The target here is a CBS domain-containing protein, and the starting design is a 73-residue minibinder with three helices.

Target sequence: MKVKEIMKQPFVTEKDLSLQEVAKIMSTKDIGSLIFTKNDEIKGIVTDSDLIKHFGSKAKMSQIMAKNVITIAPDENLDGALKLMKKKEIKRLPIIQDGKLVGIITMTDIMANAEELEEDFLLDN

Starting binder: SRQERLRRRIRELEKELRRAIKESLNEEVFEEYLDVQENYAHLRRERNWSEEDLEEAEEVAEELEDLIARARR

Computed backbone of the complex, before any changes:
């Protein structure tokens, strides 16, 4: 199964929002991350954990966001996405195609499709 | 053979565990399952298991059973 088959629509902003504004969007849309983009290109990501870490800060998202965002291609297998999440100790991967953000996949999305993981523990089939 | 029996048992346990993970969305169990896969990856690559490999495969089966039980709690 490919990442593109289960990926979700990413929530993005092109404005350098305050952390309070980011928190409001996350709460209103019931999401755990918000991606900062420019011309459809990812520039950073803020997560709910980041908001907790910076509680009470007057900073803008660009001042605290992760800028070296690890991403994956839409044609990658779920097993590949999972290995990358484990290796980098992250639970979300923005999906990039031709330099453009096209989706997002989370560890929870993969768990919801755990029966579709192609790597068997002890067998080649 | 003992190896064939253990391979079949582990395959069935992995299918059951993946279903249990899907139903529970238990992240801790899922992360431990990934650790088991990584730690025992050599069993997947070995055509013929040594006595030590057979003992490790039995430990894997027991670990998978524990993970299934925990996912269903």
């Amino acid at each position: 199964m490919k990442v593109k088959e289960i990926m979700k629509q990413p929530f993005v902003t092109e404005k350098d929002l305050s952390l309070q504004e980011v928190a409001k969007i996350m709460s209103t849309k019931d999401i755990g991350s918000l991606i900062f983009t420019k011309n459809d290109e990812i520039k950073g990501i803020v997560t709910d954990s980041d908001l907790i870490k910076h509680f009470g800060s007057k900073a803008k998202m660009s001042q605290i966001m992760a800028k070296n965002v690890i991403t994956i291609a839409p044609d990658e297998n779920l097993d590949g996405a999972l290995k990358l999440m484990k290796k980098k100790e992250i639970k979300r991967l923005p999906i990039i195609q031709d330099g453009k953000l096209v989706g997002i996949i989370t560890m929870t999305d993969i768990m919801a499709n755990a029966e579709e993981l192609e790597e068997d523990f002890l067998l080649d089939n | 053979s003992r190896q064939e029996r253990l391979r079949r048992r582990i395959r069935e346990l992995e299918k059951e565990l993946r279903r249990a993970i899907k139903e529970s969305l238990n992240e801790e169990v899922f992360e431990e399952y990934l650790d088991v896969q990584e730690n025992y990856a050599h069993l997947r690559r070995e055509r013929n298991w040594s006595e030590e490999d057979l003992e490790e495969a039995e430990e894997v089966a027991e670990e998978l059973e524990d993970l299934i039980a925990r996912a269903r709690r």

The binder's first two helices do most of the work. Its Ile21, Leu25 and Phe30 gather around target Met111, while Arg19 and Lys22 form salt bridges with target Glu115. Binder Glu27 and Asp35 pair with target Lys91 and Lys86, and the target's tail lays Phe121 among all three helices. Target residues mentioned below are all numbered above 73, and every mutation is in the binder.

The structures and binding effects are a computer model's plausible guesses, and none has been measured.

Do E14Q and L34I together improve binding?

Result: Yes, in the prediction, and this becomes the baseline. On helix 1, Gln14 gives up glutamate's hydrogen bond to the target's Phe121 backbone. On helix 2, Ile34 keeps target Leu82 and trades Lys86 for Leu122. The binder also shifts, bringing Phe30 against target Ile110. Better nonpolar packing may explain the gain, but neither mutation can be credited separately.

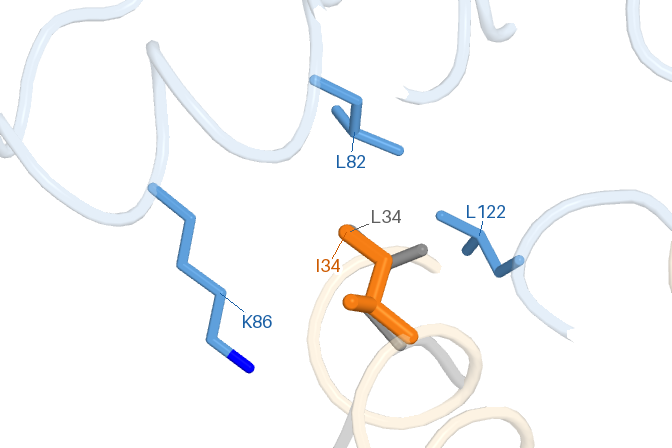
L34I beside target Leu82, Lys86 and Leu122, with the old side chain gray, the new one orange and target residues blue. The close-ups each come from a single predicted structure, whose polar contacts are dashed; some don't hold up in repeat predictions, and the text doesn't count them.

What happens to affinity when E31L is introduced?

Result: Predicted affinity holds steady, so the baseline stays. On helix 2, glutamate only grazes target Met107, whereas leucine rests against it. That nonpolar match seems too little to matter alone.

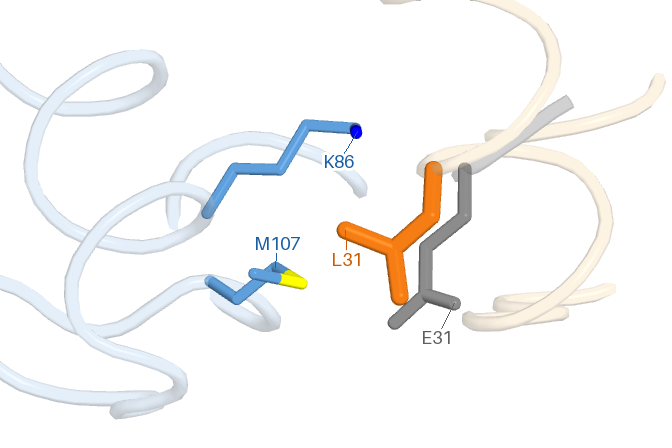
E31L with target Lys86 and Met107.

What is the net effect of K22I?

Result: A large predicted loss. Lys22, on helix 1, lies against target Ala112 and Glu115 and forms a salt bridge with the latter. With short, uncharged isoleucine, no reliable binding pose emerges, suggesting that the bridge is an anchor.

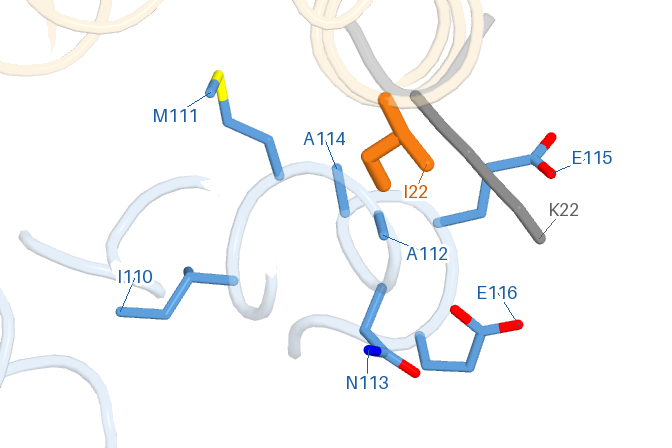
K22I laid onto the earlier design's pose, with target residues Ile110 through Glu116.

What's the verdict on L25A with Q37R?

Result: Strongly unfavorable in the model. In the loop after helix 1, Leu25 covers target Met111 and Ala112, while alanine scarcely reaches Met111. On helix 2, Gln37 hydrogen-bonds to the target's Phe121 backbone and lies against Leu122 and Leu123. Arginine instead bonds with target Asp79 and the Glu118 backbone, and the binder moves. Either mutation could be responsible.

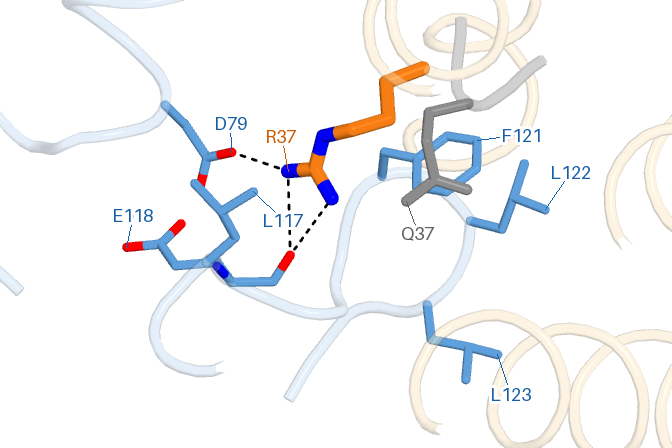
Q37R among target Asp79, Leu117, Glu118 and Phe121 through Leu123.

Does pairing R19K with L25K improve binding?

Result: No, predicted binding is worse. Lys19 on helix 1 still touches target Glu115 but loses arginine's salt bridge. Lys25 only skims target Met111, probably because a charged side chain is a poor cover for that nonpolar patch.

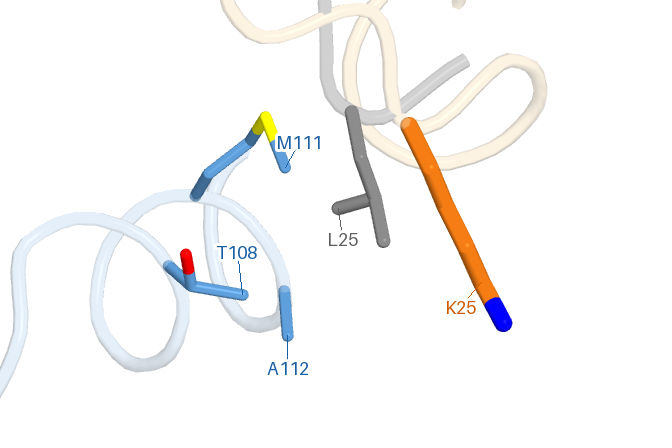
L25K near target Thr108, Met111 and Ala112.

What happens to affinity with E31L and R45K together?

Result: Predicted affinity rises, and both mutations join the baseline. Leu31 now rests against target Lys86 as well as Met107. Lys45 on helix 2, like the arginine before it, merely brushes the target's tail. Since E31L alone is neutral, the gain seems to need R45K, though its faint contacts don't show why.

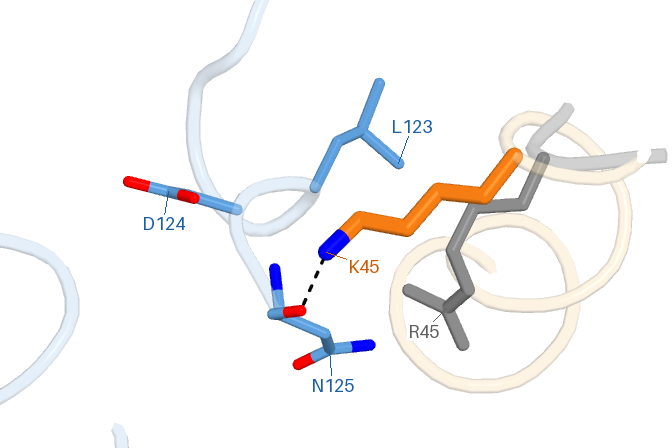
R45K near target Leu123, Asp124 and Asn125.

What is the net effect of R18N?

Result: A large loss in modelled binding. Arg18 on helix 1 lies along target Ala114 and Leu117. Asparagine touches Ala114 and Glu115 instead, the pose moves, and neighboring Arg19 loses its salt bridge. A long, positive side chain probably suits this acidic stretch of the target.

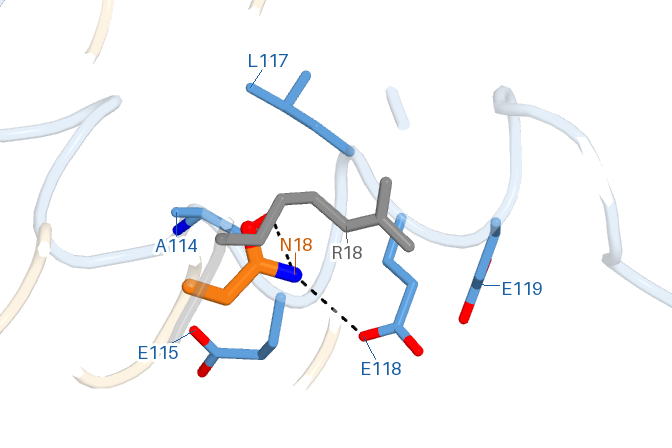
R18N with target Ala114, Glu115 and Leu117 through Glu119.

What's the verdict on L31H with R44Q?

Result: Unfavorable, with weaker binding predicted. The more polar His31 loses target Lys86 and hardly meets Met107. Gln44 on helix 2 keeps arginine's contact with target Leu123. The contacts point toward position 31, although the two effects can't be separated.

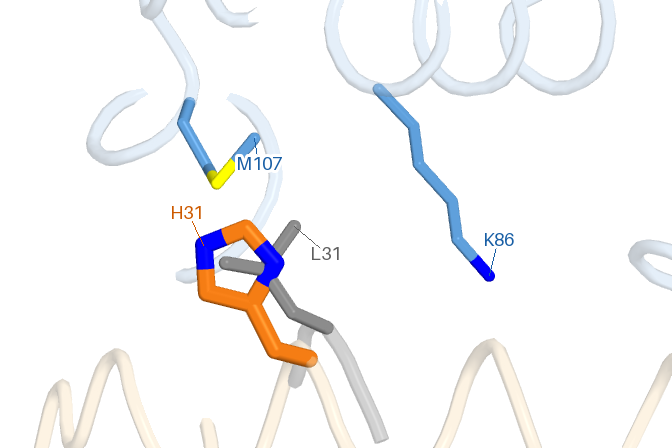
L31H beside target Lys86 and Met107.

Does R18N combined with L64Y improve binding?

Result: No, predicted binding is far worse. Asn18 again trades target Leu117 for Glu115, and the pose shifts. On helix 3, Leu64 has no stable target contact and tyrosine just grazes Phe121. R18N alone produces a large loss, and L64Y doesn't rescue it.

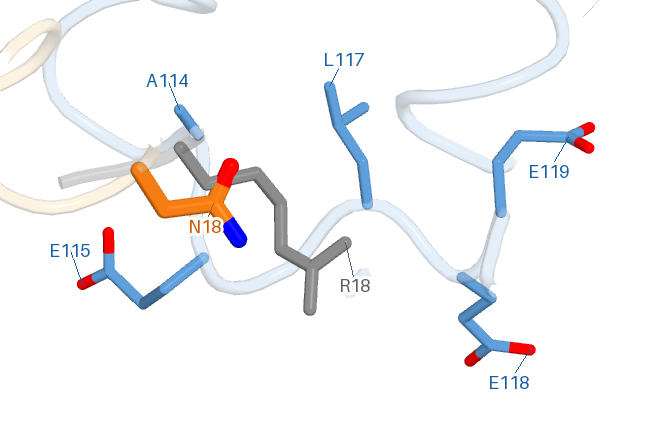
R18N in the double variant, with target Ala114, Glu115 and Leu117 through Glu119.

What happens to affinity when R19E and L25G are introduced?

Result: Predicted affinity falls sharply. Glu19 puts a negative charge where arginine paired with target Glu115, and the contact disappears. Gly25 has no side chain to cover target Met111 and Ala112. Repulsion and lost packing may both contribute as the binder shifts.

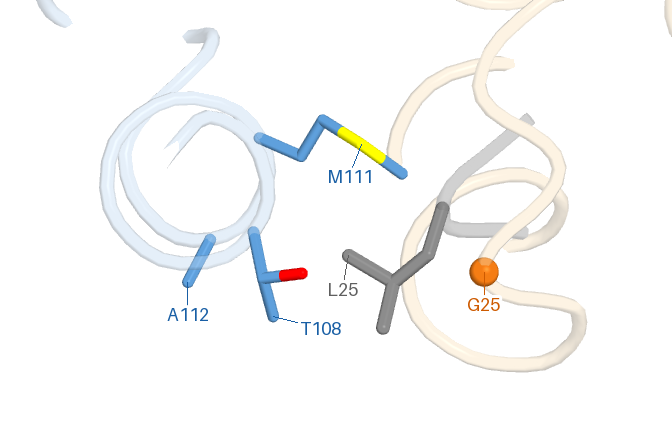
L25G near target Thr108, Met111 and Ala112.

What is the net effect of A41G?

Result: Essentially none is predicted, and Ala41 stays. Removing this helix 2 methyl group loosens a contact with target Leu123, which apparently contributes little.

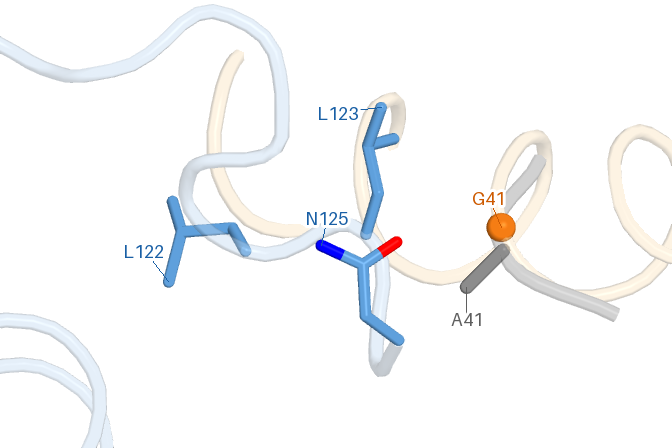
A41G near target Leu122, Leu123 and Asn125.

What's the verdict on L31Y with Q37Y?

Result: Strongly unfavorable, with much weaker binding expected. Tyr31 keeps target Met107 but loses Lys86. Tyr37 keeps target Leu122 and Leu123, but its hydrogen bond goes to the backbone of Glu119 instead of Phe121. The rings may fit poorly, though plenty of contact remains and neither is tested alone.

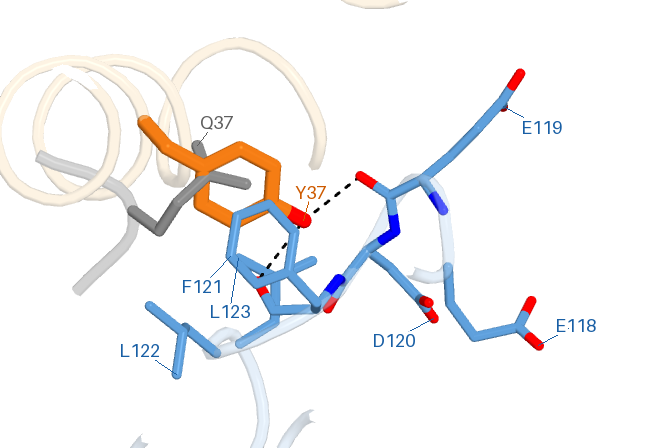
Q37Y with target residues Glu118 through Leu123.

Do K22M and L31T improve binding?

Result: No, predicted binding is far worse, and the model can't place the binder reliably. Methionine approaches lysine's length but cannot form the salt bridge to target Glu115, while threonine offers less nonpolar surface than leucine for Met107. The resemblance to K22I suggests that position 22 needs its charge, though L31T may contribute.

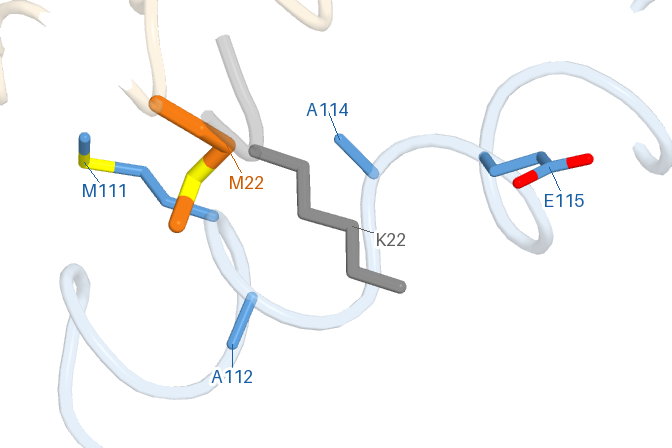
K22M with target Met111, Ala112, Ala114 and Glu115.

What happens to affinity when L17F is introduced?

Result: Predicted affinity rises, and Phe17 enters the baseline. Neither side chain at this helix 1 position holds a steady target contact. Elsewhere, binder Tyr33 moves from target Phe121 to Leu122, and Arg18 and Tyr40 each lose a contact. These changes don't explain the gain, which might come from packing within the binder.

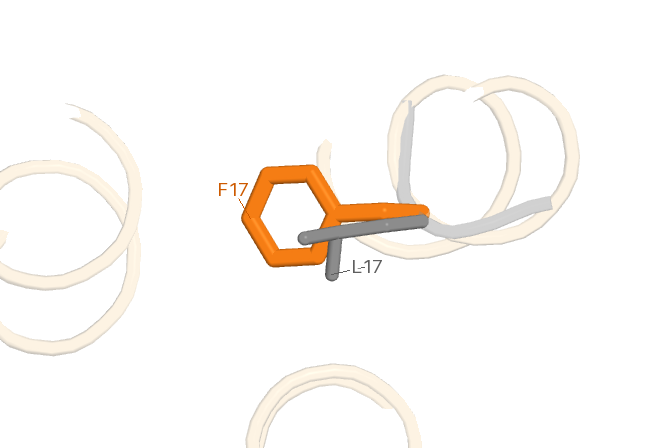
L17F, with no target residue close enough to be drawn.

What is the net effect of R18W with Q37H?

Result: A large predicted loss. Trp18 spreads beyond target Ala114 to Glu115, Leu117 and Glu118, but binder Arg19 and Lys22 stop nestling against Glu115. His37 keeps the backbone hydrogen bond to target Phe121 and loses Leu123. Tryptophan's extra contacts may not make up for arginine's charge, but Q37H could share the blame.

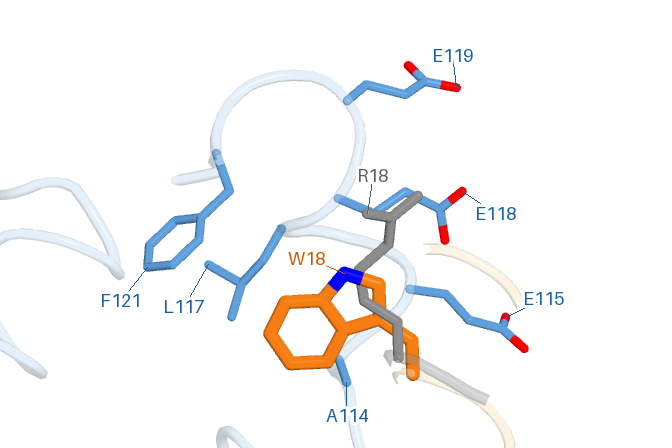
R18W among target Ala114, Glu115, Leu117 through Glu119, and Phe121.

What's the verdict on Q37K?

Result: Unfavorable, with weaker binding predicted. Lysine bonds to the target's Glu119 backbone instead of Phe121's and leaves Leu122 and Leu123. The pose shifts, and binder Tyr33 and Ile34 lose Leu122 too. Glutamine's size and neutral amide seem better suited to holding this tail.

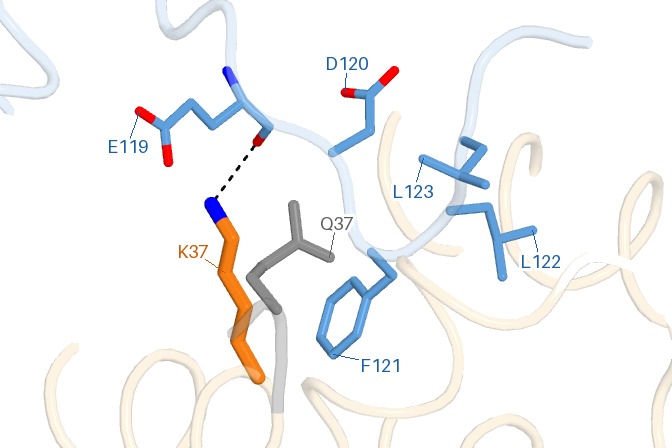
Q37K with target residues Glu119 through Leu123.

The best design carries E14Q, L17F, E31L, L34I and R45K. It is predicted to bind far better than the starting design, and its interface is modelled with confidence.

Final binder: SRQERLRRRIRELQKEFRRAIKESLNEEVFLEYIDVQENYAHLRKERNWSEEDLEEAEEVAEELEDLIARARR

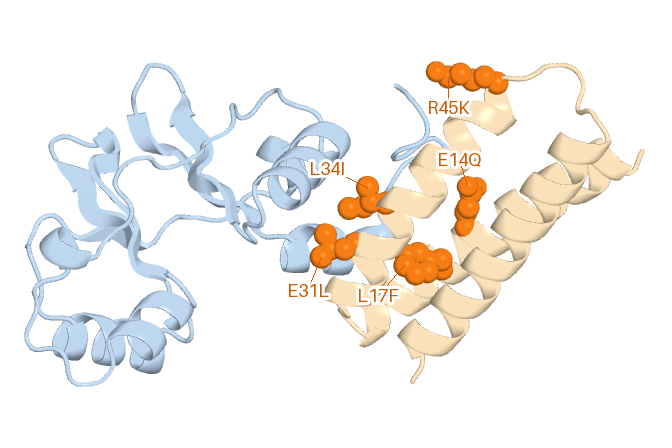
The final complex, with the target pale blue, the binder pale orange and side chains that differ from the start as orange spheres.

For this target, the predictions favor a nonpolar center bordered by complementary charges. Binder Ile21, Leu25, Phe30, Leu31 and Ile34 cover the surface formed by target Leu82, Met107, Met111 and Ala112. Long, positive side chains at 18, 19 and especially 22 suit the acidic region around target Glu115. Binder Glu27 and Asp35 pair with target Lys91 and Lys86, although neither is varied here. Gln37 holds the target's tail through a backbone hydrogen bond and contact with Leu122 and Leu123. Phe17 is also favored, despite making no steady target contact.

The predictions argue against removing the positive charge at 18 or 22, or putting lysine at 37. On the less certain evidence of paired mutations, they also disfavor replacing Arg19, a small or charged residue at 25, histidine, threonine or tyrosine at 31, and arginine or a ring at 37.